# Design Review: Antibody Variants against Bacterial Signal Peptidase I

Target, signal peptidase I from Bacteria: MLFFYLVIYLFIGFCRYKVFKKAGREDAWAGFVPVYNAIVLSQIIKKPSWFFILFYVPFVFYYAYFVTGDKLGKGFGKGENSTVWGVIGLLTGLFVNMIAHAFGSDQFDSSAVPDETA
Starting antibody, heavy chain then light chain, each numbered sequentially: VH: EVQLQQSGPELEKPGASVKISCKASGYTFTVYHMNWVKQSNGKSLEWIGNIFPATGRTSYNQKFKGRATLTVDKSSSTAYMQLKSLTSEDSAVYYCARTNNQYQGMDYWGQGTTLTVSS VL: DIQMTQSPASLSASVGETVTITCRASKNVYYYLAWYQQKQGKSPQLLVYNTANLLEGVPSRFSGSGSGTQFSLKINSLQPEDFGSYYCQHNYNNLYTFGGGTKLEIK

The predicted pose of the binder on its target:
Amino acid sequence: MLFFYLVIYLFIGFCRYKVFKKAGREDAWAGFVPVYNAIVLSQIIKKPSWFFILFYVPFVFYYAYFVTGDKLGKGFGKGENSTVWGVIGLLTGLFVNMIAHAFGSDQFDSSAVPDETA
Amino acid sequence: EVQLQQSGPELEKPGASVKISCKASGYTFTVYHMNWVKQSNGKSLEWIGNIFPATGRTSYNQKFKGRATLTVDKSSSTAYMQLKSLTSEDSAVYYCARTNNQYQGMDYWGQGTTLTVSS
Amino acid sequence: DIQMTQSPASLSASVGETVTITCRASKNVYYYLAWYQQKQGKSPQLLVYNTANLLEGVPSRFSGSGSGTQFSLKINSLQPEDFGSYYCQHNYNNLYTFGGGTKLEIK
């Protein structure tokens, strides 16, 4: 049981690593580091660094997963379909999103992620 | 180490075209936007535009749209800026500069290419 | 379009003085403001990003502040190597506009 969880964690960590590399992060190894991977992800989607806290707040984490899925979708060129990726993020906790973006052929363009206005 | 090496000085006549190159090394060329910036009289800086090498997507300053063309050659990690219909006002130093995605600023610059347009 | 007005255009100061350069945007650019230093004969170099964050290797005597439409760069205890030109630049909405520049000269 513990071995199975470790394998799954390492796999999704590798997917996060690939996504962070595509986003031009020099600290892409953060994909394997608990909590820190959420901080890096918040930066990639152009949210304040404290945004990562929302992933750990009951009910609010649904919002955080949706927003992250949507903004990652925009960065990976999904355009108007990014809302679908927001729903996928909400439903899967970004699990499907990370796999799809890690192994997909799309490139990450940070200029396609909207700037934060607040 | 990140380096942006630009092509040498250019001397052209009014009405001609020029193409300036910027060879990148020391980083993954395709994941960072490449900008082009004009500096007139050693003072004012003007953003010309940028290109995302992975897709070839370009954005231009309205002032240069139609006259400037940005391209890349991914196999040689080289960005190009072509400027058409030159006038004496195009005499300036031209820089390539990489946008850092984390900083949203131009963290590495080329050495500059001097363009002189004279009749 | 967002215009950047930088002041003063030139400034004379002695080593050890503290100087402040200001930059005004015609529209709200939030915190998307960078500062560059250009020494004579050299390419510009990024000093500050996102209003107040110093790039690695930039001395702590530099500090940026501001928000929205008004921004400043402060240099404490000027050193001989700090003389040159300084530019602000917004990058809001993937548009890039530079200020007119400030030439900092030794008195």

Every structure and every binding outcome described here was computed; none was measured in a laboratory.

1. In this variant, light-chain Asn28 to His changed a CDR-L1 residue that had no steady contact with the target. It was through this substitution that the binder was modified, and its predicted affinity for the target held steady. His28 made no steady contact either, which probably explains the small effect. The baseline stayed as it was.

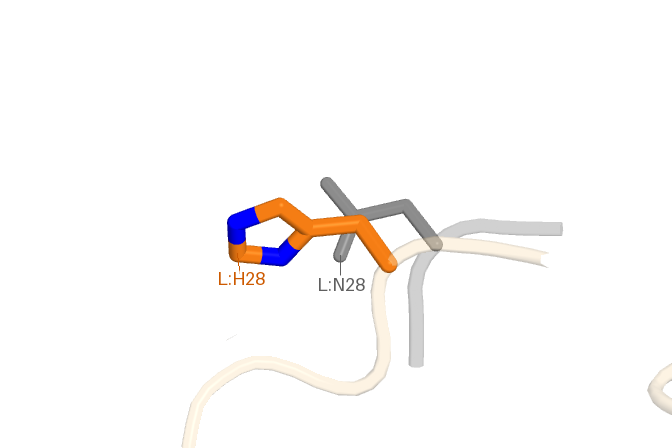
Light-chain Asn28 to His, with the old side chain in gray and the new one in orange; no target residue, which would be blue, lies close enough to be drawn. Each close-up shows one of several predicted models, with close polar atoms joined by dashes; a bond that most other predictions lack is treated as absent in the text.

2. Heavy-chain Val31 to Pro fell in CDR-H1, where Val31 lightly contacted Lys21, Lys22 and Gly24 of the target. For binding to the target, this substitution was predicted to be harmful. The model gave no reliable placement for Pro31, so its contacts cannot be read. Proline restricts the backbone, which may have disturbed the loop. The baseline was kept.

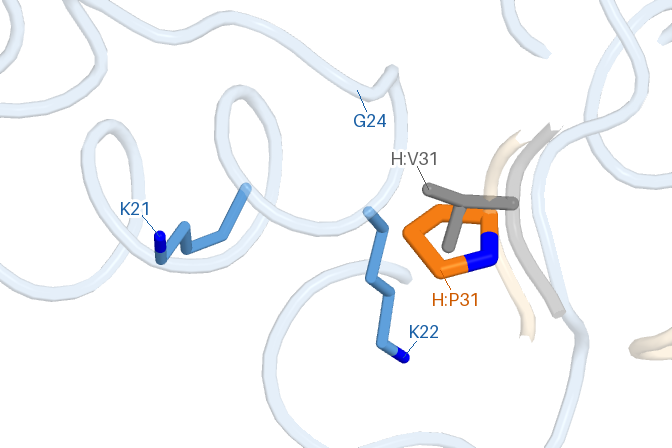
Heavy-chain Val31 to Pro, shown with target residues Lys21, Lys22 and Gly24.

3. This variant paired heavy-chain Tyr32 to Asn, in CDR-H1, with heavy-chain Gln102 to Glu, in CDR-H3. Tyr32 had rested against target Gly24, and its side chain hydrogen-bonded to that residue's backbone; Gln102 had lain against target Arg25. For this binder, the pair was predicted to hinder binding. Glu102 formed a salt bridge with Arg25, but Asn32 had no steady target contact and the whole pose shifted. The loss of Tyr32's contacts may have outweighed the new ion pair, though the two effects were not separated. The baseline did not change.

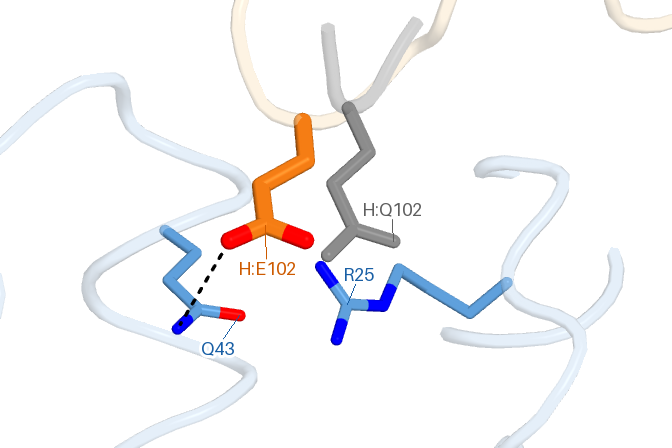
Heavy-chain Gln102 to Glu, shown with target residues Arg25 and Gln43.

4. Heavy-chain Gln104 to Glu put a negative charge in CDR-H3, where Gln104 had only light contact with target Lys46 and Asp115. It was through this substitution that the binder was modified, and its predicted affinity for the target held steady. Glu104 sat near Asp115, which is also negative. That should be unfavorable, and the contacts do not explain why no penalty appeared. The baseline remained in place.

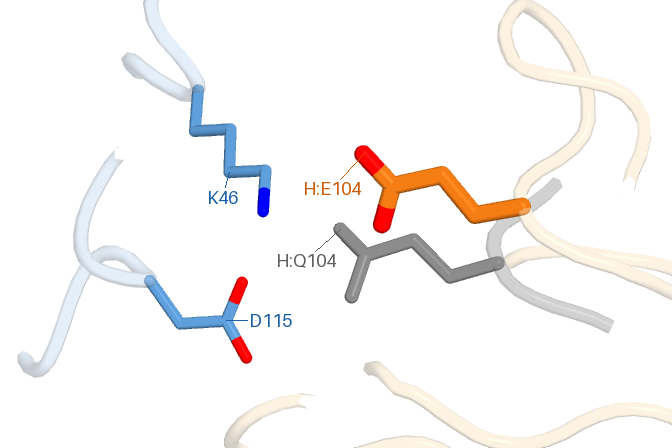
Heavy-chain Gln104 to Glu, shown with target residues Lys46 and Asp115.

5. Light-chain Tyr92 to Phe removed a hydroxyl group in CDR-L3 from a side chain lying against target Asp115. For binding to the target, this substitution was predicted to be inconsequential. Phe92 kept the contact with Asp115 and also reached Thr117. The aromatic ring probably does most of the work here, since no hydrogen bond from the hydroxyl had been seen. The baseline carried on unaltered.

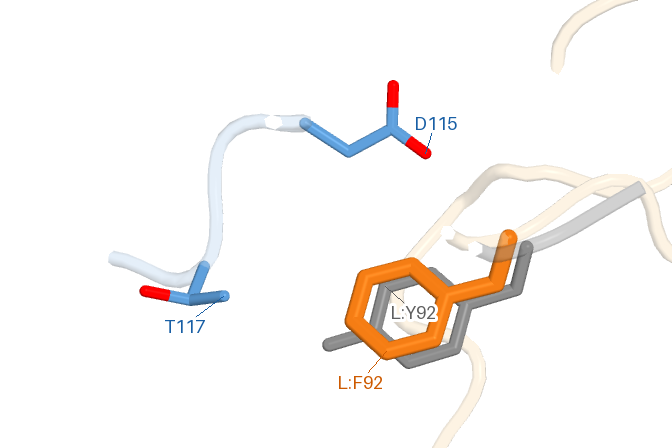
Light-chain Tyr92 to Phe, shown with target residues Asp115 and Thr117.

6. Heavy-chain Arg57 to Met replaced a CDR-H2 residue that formed a salt bridge with target Asp109. For this binder, the substitution was predicted to hinder binding, and by a large margin. No dependable position emerged for Met57. Methionine is uncharged and cannot replace the salt bridge, a likely reason for the drop. Arg57 stayed in the baseline.

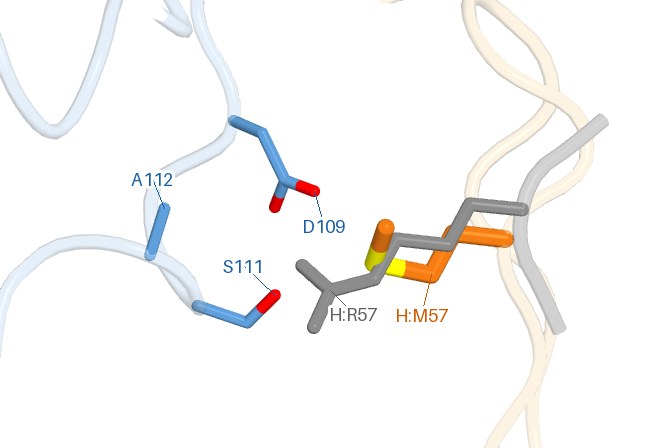
Heavy-chain Arg57 to Met, shown with target residues Asp109, Ser111 and Ala112.

7. Heavy-chain Phe52 to Trp enlarged a CDR-H2 side chain that lay against target Phe108 and Asp109. It was through this substitution that the binder was modified, and its predicted affinity for the target fell steeply. The model could not place Trp52 reliably. Tryptophan is aromatic too, so its greater bulk is the likelier problem. The baseline retained Phe52.

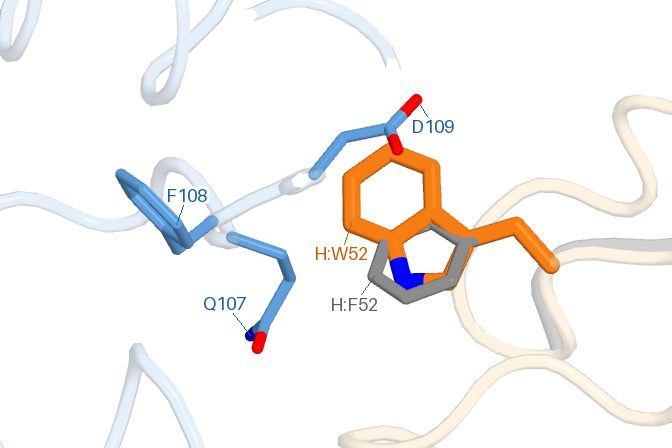
Heavy-chain Phe52 to Trp, shown with target residues Gln107, Phe108 and Asp109.

8. Here heavy-chain Val31 to Asp, in CDR-H1, came together with heavy-chain Asn101 to Ser, in CDR-H3. Val31 had light contact with target Lys21, Lys22 and Gly24, while Asn101's side chain hydrogen-bonded to the backbone of target Ala23. For binding to the target, the pair was predicted to be severely harmful. Neither new residue was placed with any certainty, so the contacts do not explain the loss or divide it between the two. Both were left out of the baseline.

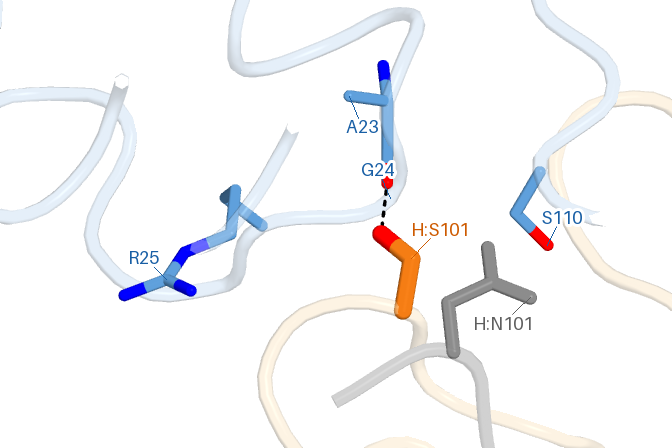
Heavy-chain Asn101 to Ser, shown with target residues Ala23, Gly24, Arg25 and Ser110.

9. Heavy-chain Val31 to Ile lengthened the CDR-H1 side chain that lightly contacted target Lys21, Lys22 and Gly24. For this binder, the substitution was predicted to be binding-neutral. Ile31 settled against Gly24. Both residues are nonpolar and similar in size, which fits the small effect. Val31 remained in the baseline.

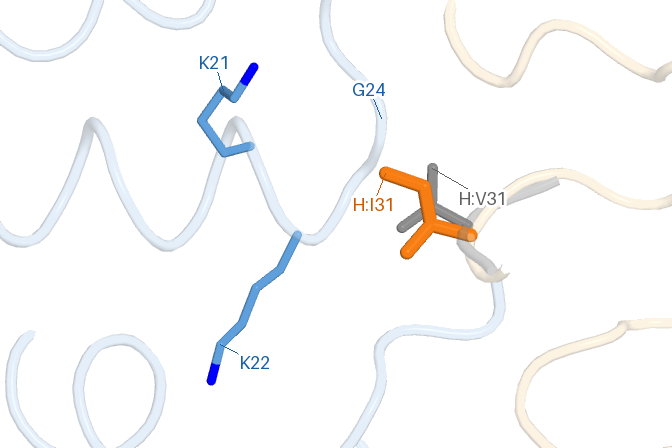
Heavy-chain Val31 to Ile, shown with target residues Lys21, Lys22 and Gly24.

10. Light-chain Tyr30 to Thr shortened a CDR-L1 side chain that lay against target Thr117. It was through this substitution that the binder was modified, and its predicted affinity for the target rose. Thr30 itself had only slight contact with Glu116. Elsewhere, heavy-chain Gln104 gained a hydrogen bond to Ser110, and the side chain of light-chain Asn93 gained one to the backbone of Asp115. Light-chain Tyr32 lost its bond to the backbone of Glu116, and heavy-chain Asp107 came near like-charged Glu26. The smaller residue may have let the surroundings resettle, but this is uncertain. Thr30 entered the baseline.

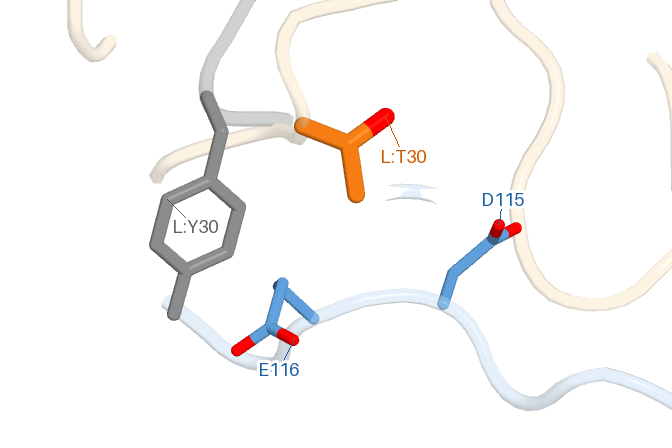
Light-chain Tyr30 to Thr, with the old binder laid onto the new pose, shown with target residues Asp115 and Glu116.

11. Heavy-chain Asn101 to Met changed the CDR-H3 residue whose side chain hydrogen-bonded to the backbone of target Ala23. For binding to the target, this substitution was predicted to be harmful. Met101 lay against Ser110 instead. Heavy-chain Tyr32 lost its packing on Gly24, heavy-chain Gln104 lost its bond to Ser110, and heavy-chain Asp107 no longer sat near Glu26. Methionine's nonpolar side chain cannot replace asparagine's hydrogen bond, a probable part of the cost. The baseline kept Asn101.

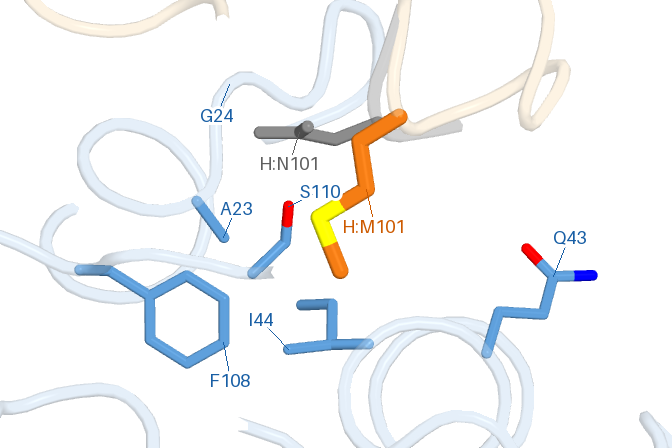
Heavy-chain Asn101 to Met, shown with target residues Ala23, Gly24, Gln43, Ile44, Phe108 and Ser110.

12. Heavy-chain Gln104 to Phe returned to the CDR-H3 position that, in the current baseline, hydrogen-bonded to target Ser110. For this binder, the substitution was predicted to help binding. Phe104 lay against Lys46 and Ser110. Nearby, heavy-chain Val31 met Gly24, while heavy-chain Tyr32 gave up its packing there and hydrogen-bonded to Glu26. The side chain of heavy-chain Asn101 moved its bond from the backbone of Ala23 to that of Gly24, and heavy-chain Asp107 no longer sat near Glu26. The large aromatic ring probably covers more of the target than glutamine did. Phe104 joined Thr30 in the baseline.

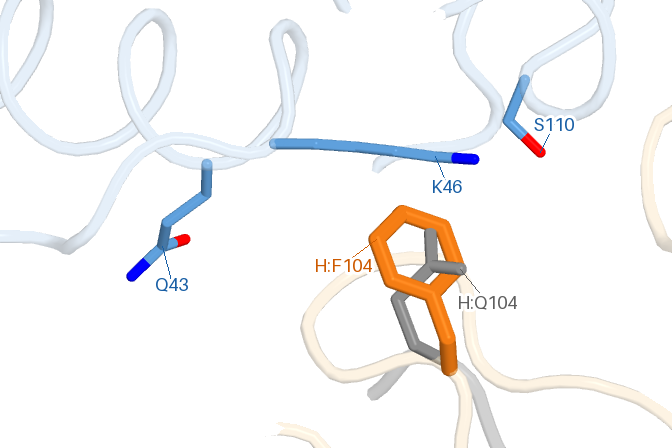
Heavy-chain Gln104 to Phe, shown with target residues Gln43, Lys46 and Ser110.

13. Light-chain Val29 to Ile altered a CDR-L1 residue with no steady target contact. It was through this substitution that the binder was modified, and its predicted affinity for the target held steady. Ile29 made no steady contact either, consistent with a position that contributes little directly. The baseline was unchanged.

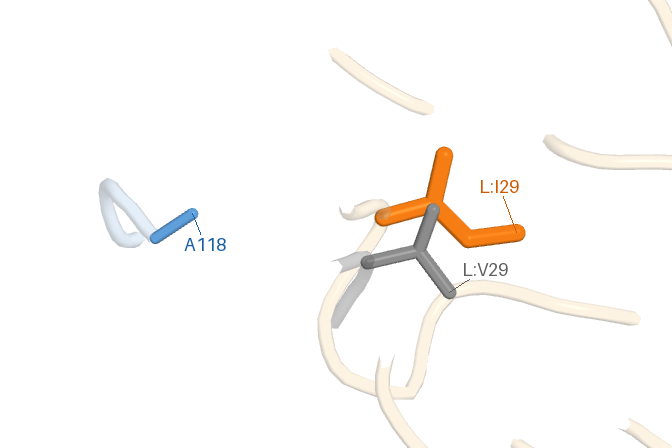
Light-chain Val29 to Ile, shown with target residue Ala118.

14. Light-chain Asn94 to Gly removed a CDR-L3 side chain that lay against target Ser111. For binding to the target, this substitution was predicted to be inconsequential. Gly94 made only slight contact with Asp115. The asparagine side chain therefore seems to have added little. Asn94 stayed in the baseline.

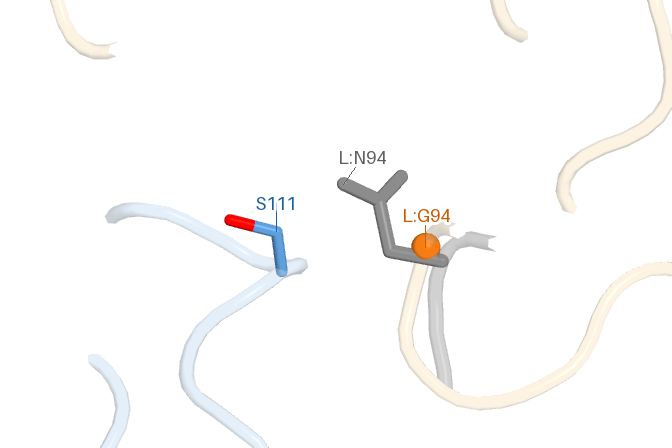
Light-chain Asn94 to Gly, shown with target residue Ser111.

15. Heavy-chain Phe52 to Thr reduced the CDR-H2 side chain lying against target Phe108 and Asp109. For this binder, the substitution was predicted to hinder binding, again by a large margin. Thr52 touched and hydrogen-bonded to Asp109, and heavy-chain Thr55 gained a bond to Asp109 too, but the contact with Phe108 was gone. Heavy-chain Tyr32 also lost its bond to Glu26. Threonine is small and has no aromatic ring, so it probably cannot replace phenylalanine's nonpolar contact. Phe52 stayed in the baseline.

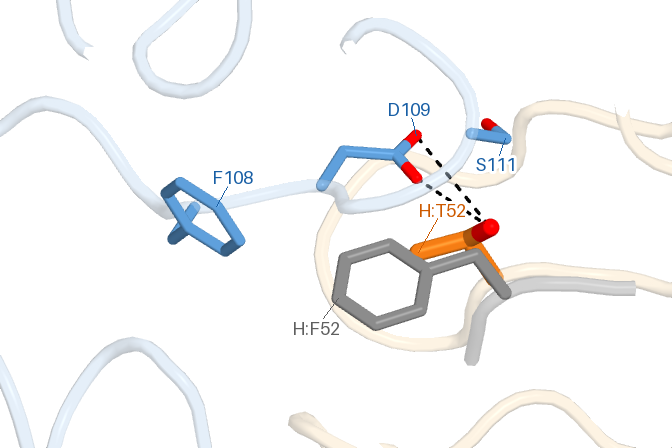
Heavy-chain Phe52 to Thr, shown with target residues Phe108, Asp109 and Ser111.

16. This variant joined light-chain Thr30 to Val, in CDR-L1, with light-chain Asn91 to Arg, in CDR-L3. In the baseline, Thr30 lay against target Thr117 and Asn91 had slight contact with Asp115. It was through this pair that the binder was modified, and its predicted affinity for the target rose. Val30 touched both Thr117 and Ala118, while Arg91 formed a salt bridge with Asp115, despite sitting near like-charged Lys46. The added nonpolar contact and the new ion pair may both have helped, but their shares are unknown. Both entered the baseline.

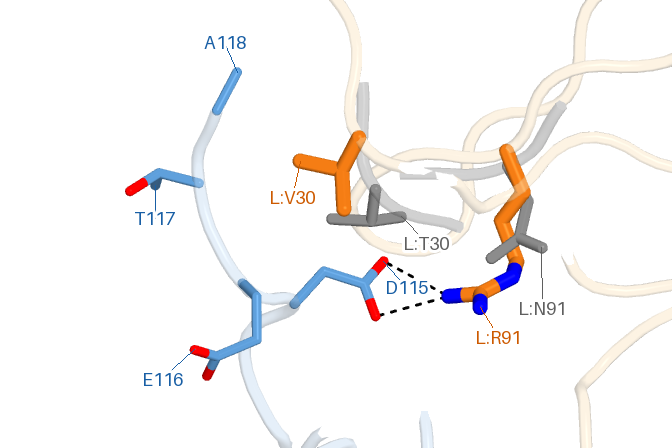
Light-chain Thr30 to Val and Asn91 to Arg, shown with target residues Asp115, Glu116, Thr117 and Ala118.

The best design overall was this last baseline, with heavy-chain Phe104 and light-chain Val30 and Arg91. It was predicted to bind far better than the starting antibody.

Final antibody, heavy chain then light chain: VH: EVQLQQSGPELEKPGASVKISCKASGYTFTVYHMNWVKQSNGKSLEWIGNIFPATGRTSYNQKFKGRATLTVDKSSSTAYMQLKSLTSEDSAVYYCARTNNQYFGMDYWGQGTTLTVSS VL: DIQMTQSPASLSASVGETVTITCRASKNVVYYLAWYQQKQGKSPQLLVYNTANLLEGVPSRFSGSGSGTQFSLKINSLQPEDFGSYYCQHRYNNLYTFGGGTKLEIK

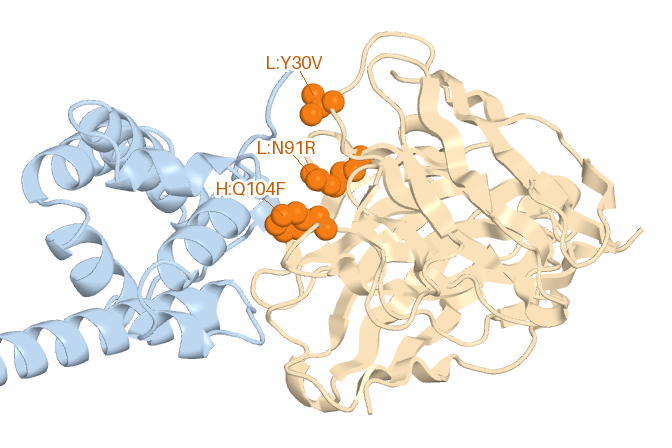
The whole final complex, with the target in pale blue, the binder in pale orange and the side chains that differ from the start as orange spheres.

## What This Target Wants from a Binder

The predictions favor a heavy chain anchored on target Phe108 and Asp109. Position 52 calls for phenylalanine: larger Trp and smaller Thr were both predicted to cost a great deal. Position 57 favors arginine, whose positive charge pairs with Asp109; uncharged Met is best avoided.

In CDR-H3, asparagine at position 101 suits the exposed backbone at Ala23 and Gly24, and Met was predicted to be worse. Serine there remains unresolved because it was tried only alongside another change. Position 104 favors a large aromatic residue against Lys46 and Ser110; Glu gained nothing in the starting design. In CDR-H1, a modest nonpolar residue is suitable at position 31, and proline is best avoided. Aspartate there appeared only in a failing pair. Tyr32 makes useful-looking contacts, but it too was changed only in combination.

On the light chain, position 30 favors something smaller than tyrosine. Thr was predicted to help by itself, and Val did so only together with Arg91. That arginine offers a sensible charge match for Asp115, though its own contribution is unproven. Position 92 accepts either Tyr or Phe, suggesting that an aromatic ring is enough. Positions 28, 29 and 94 tolerated the single changes tried, so they look like poor places to seek large gains.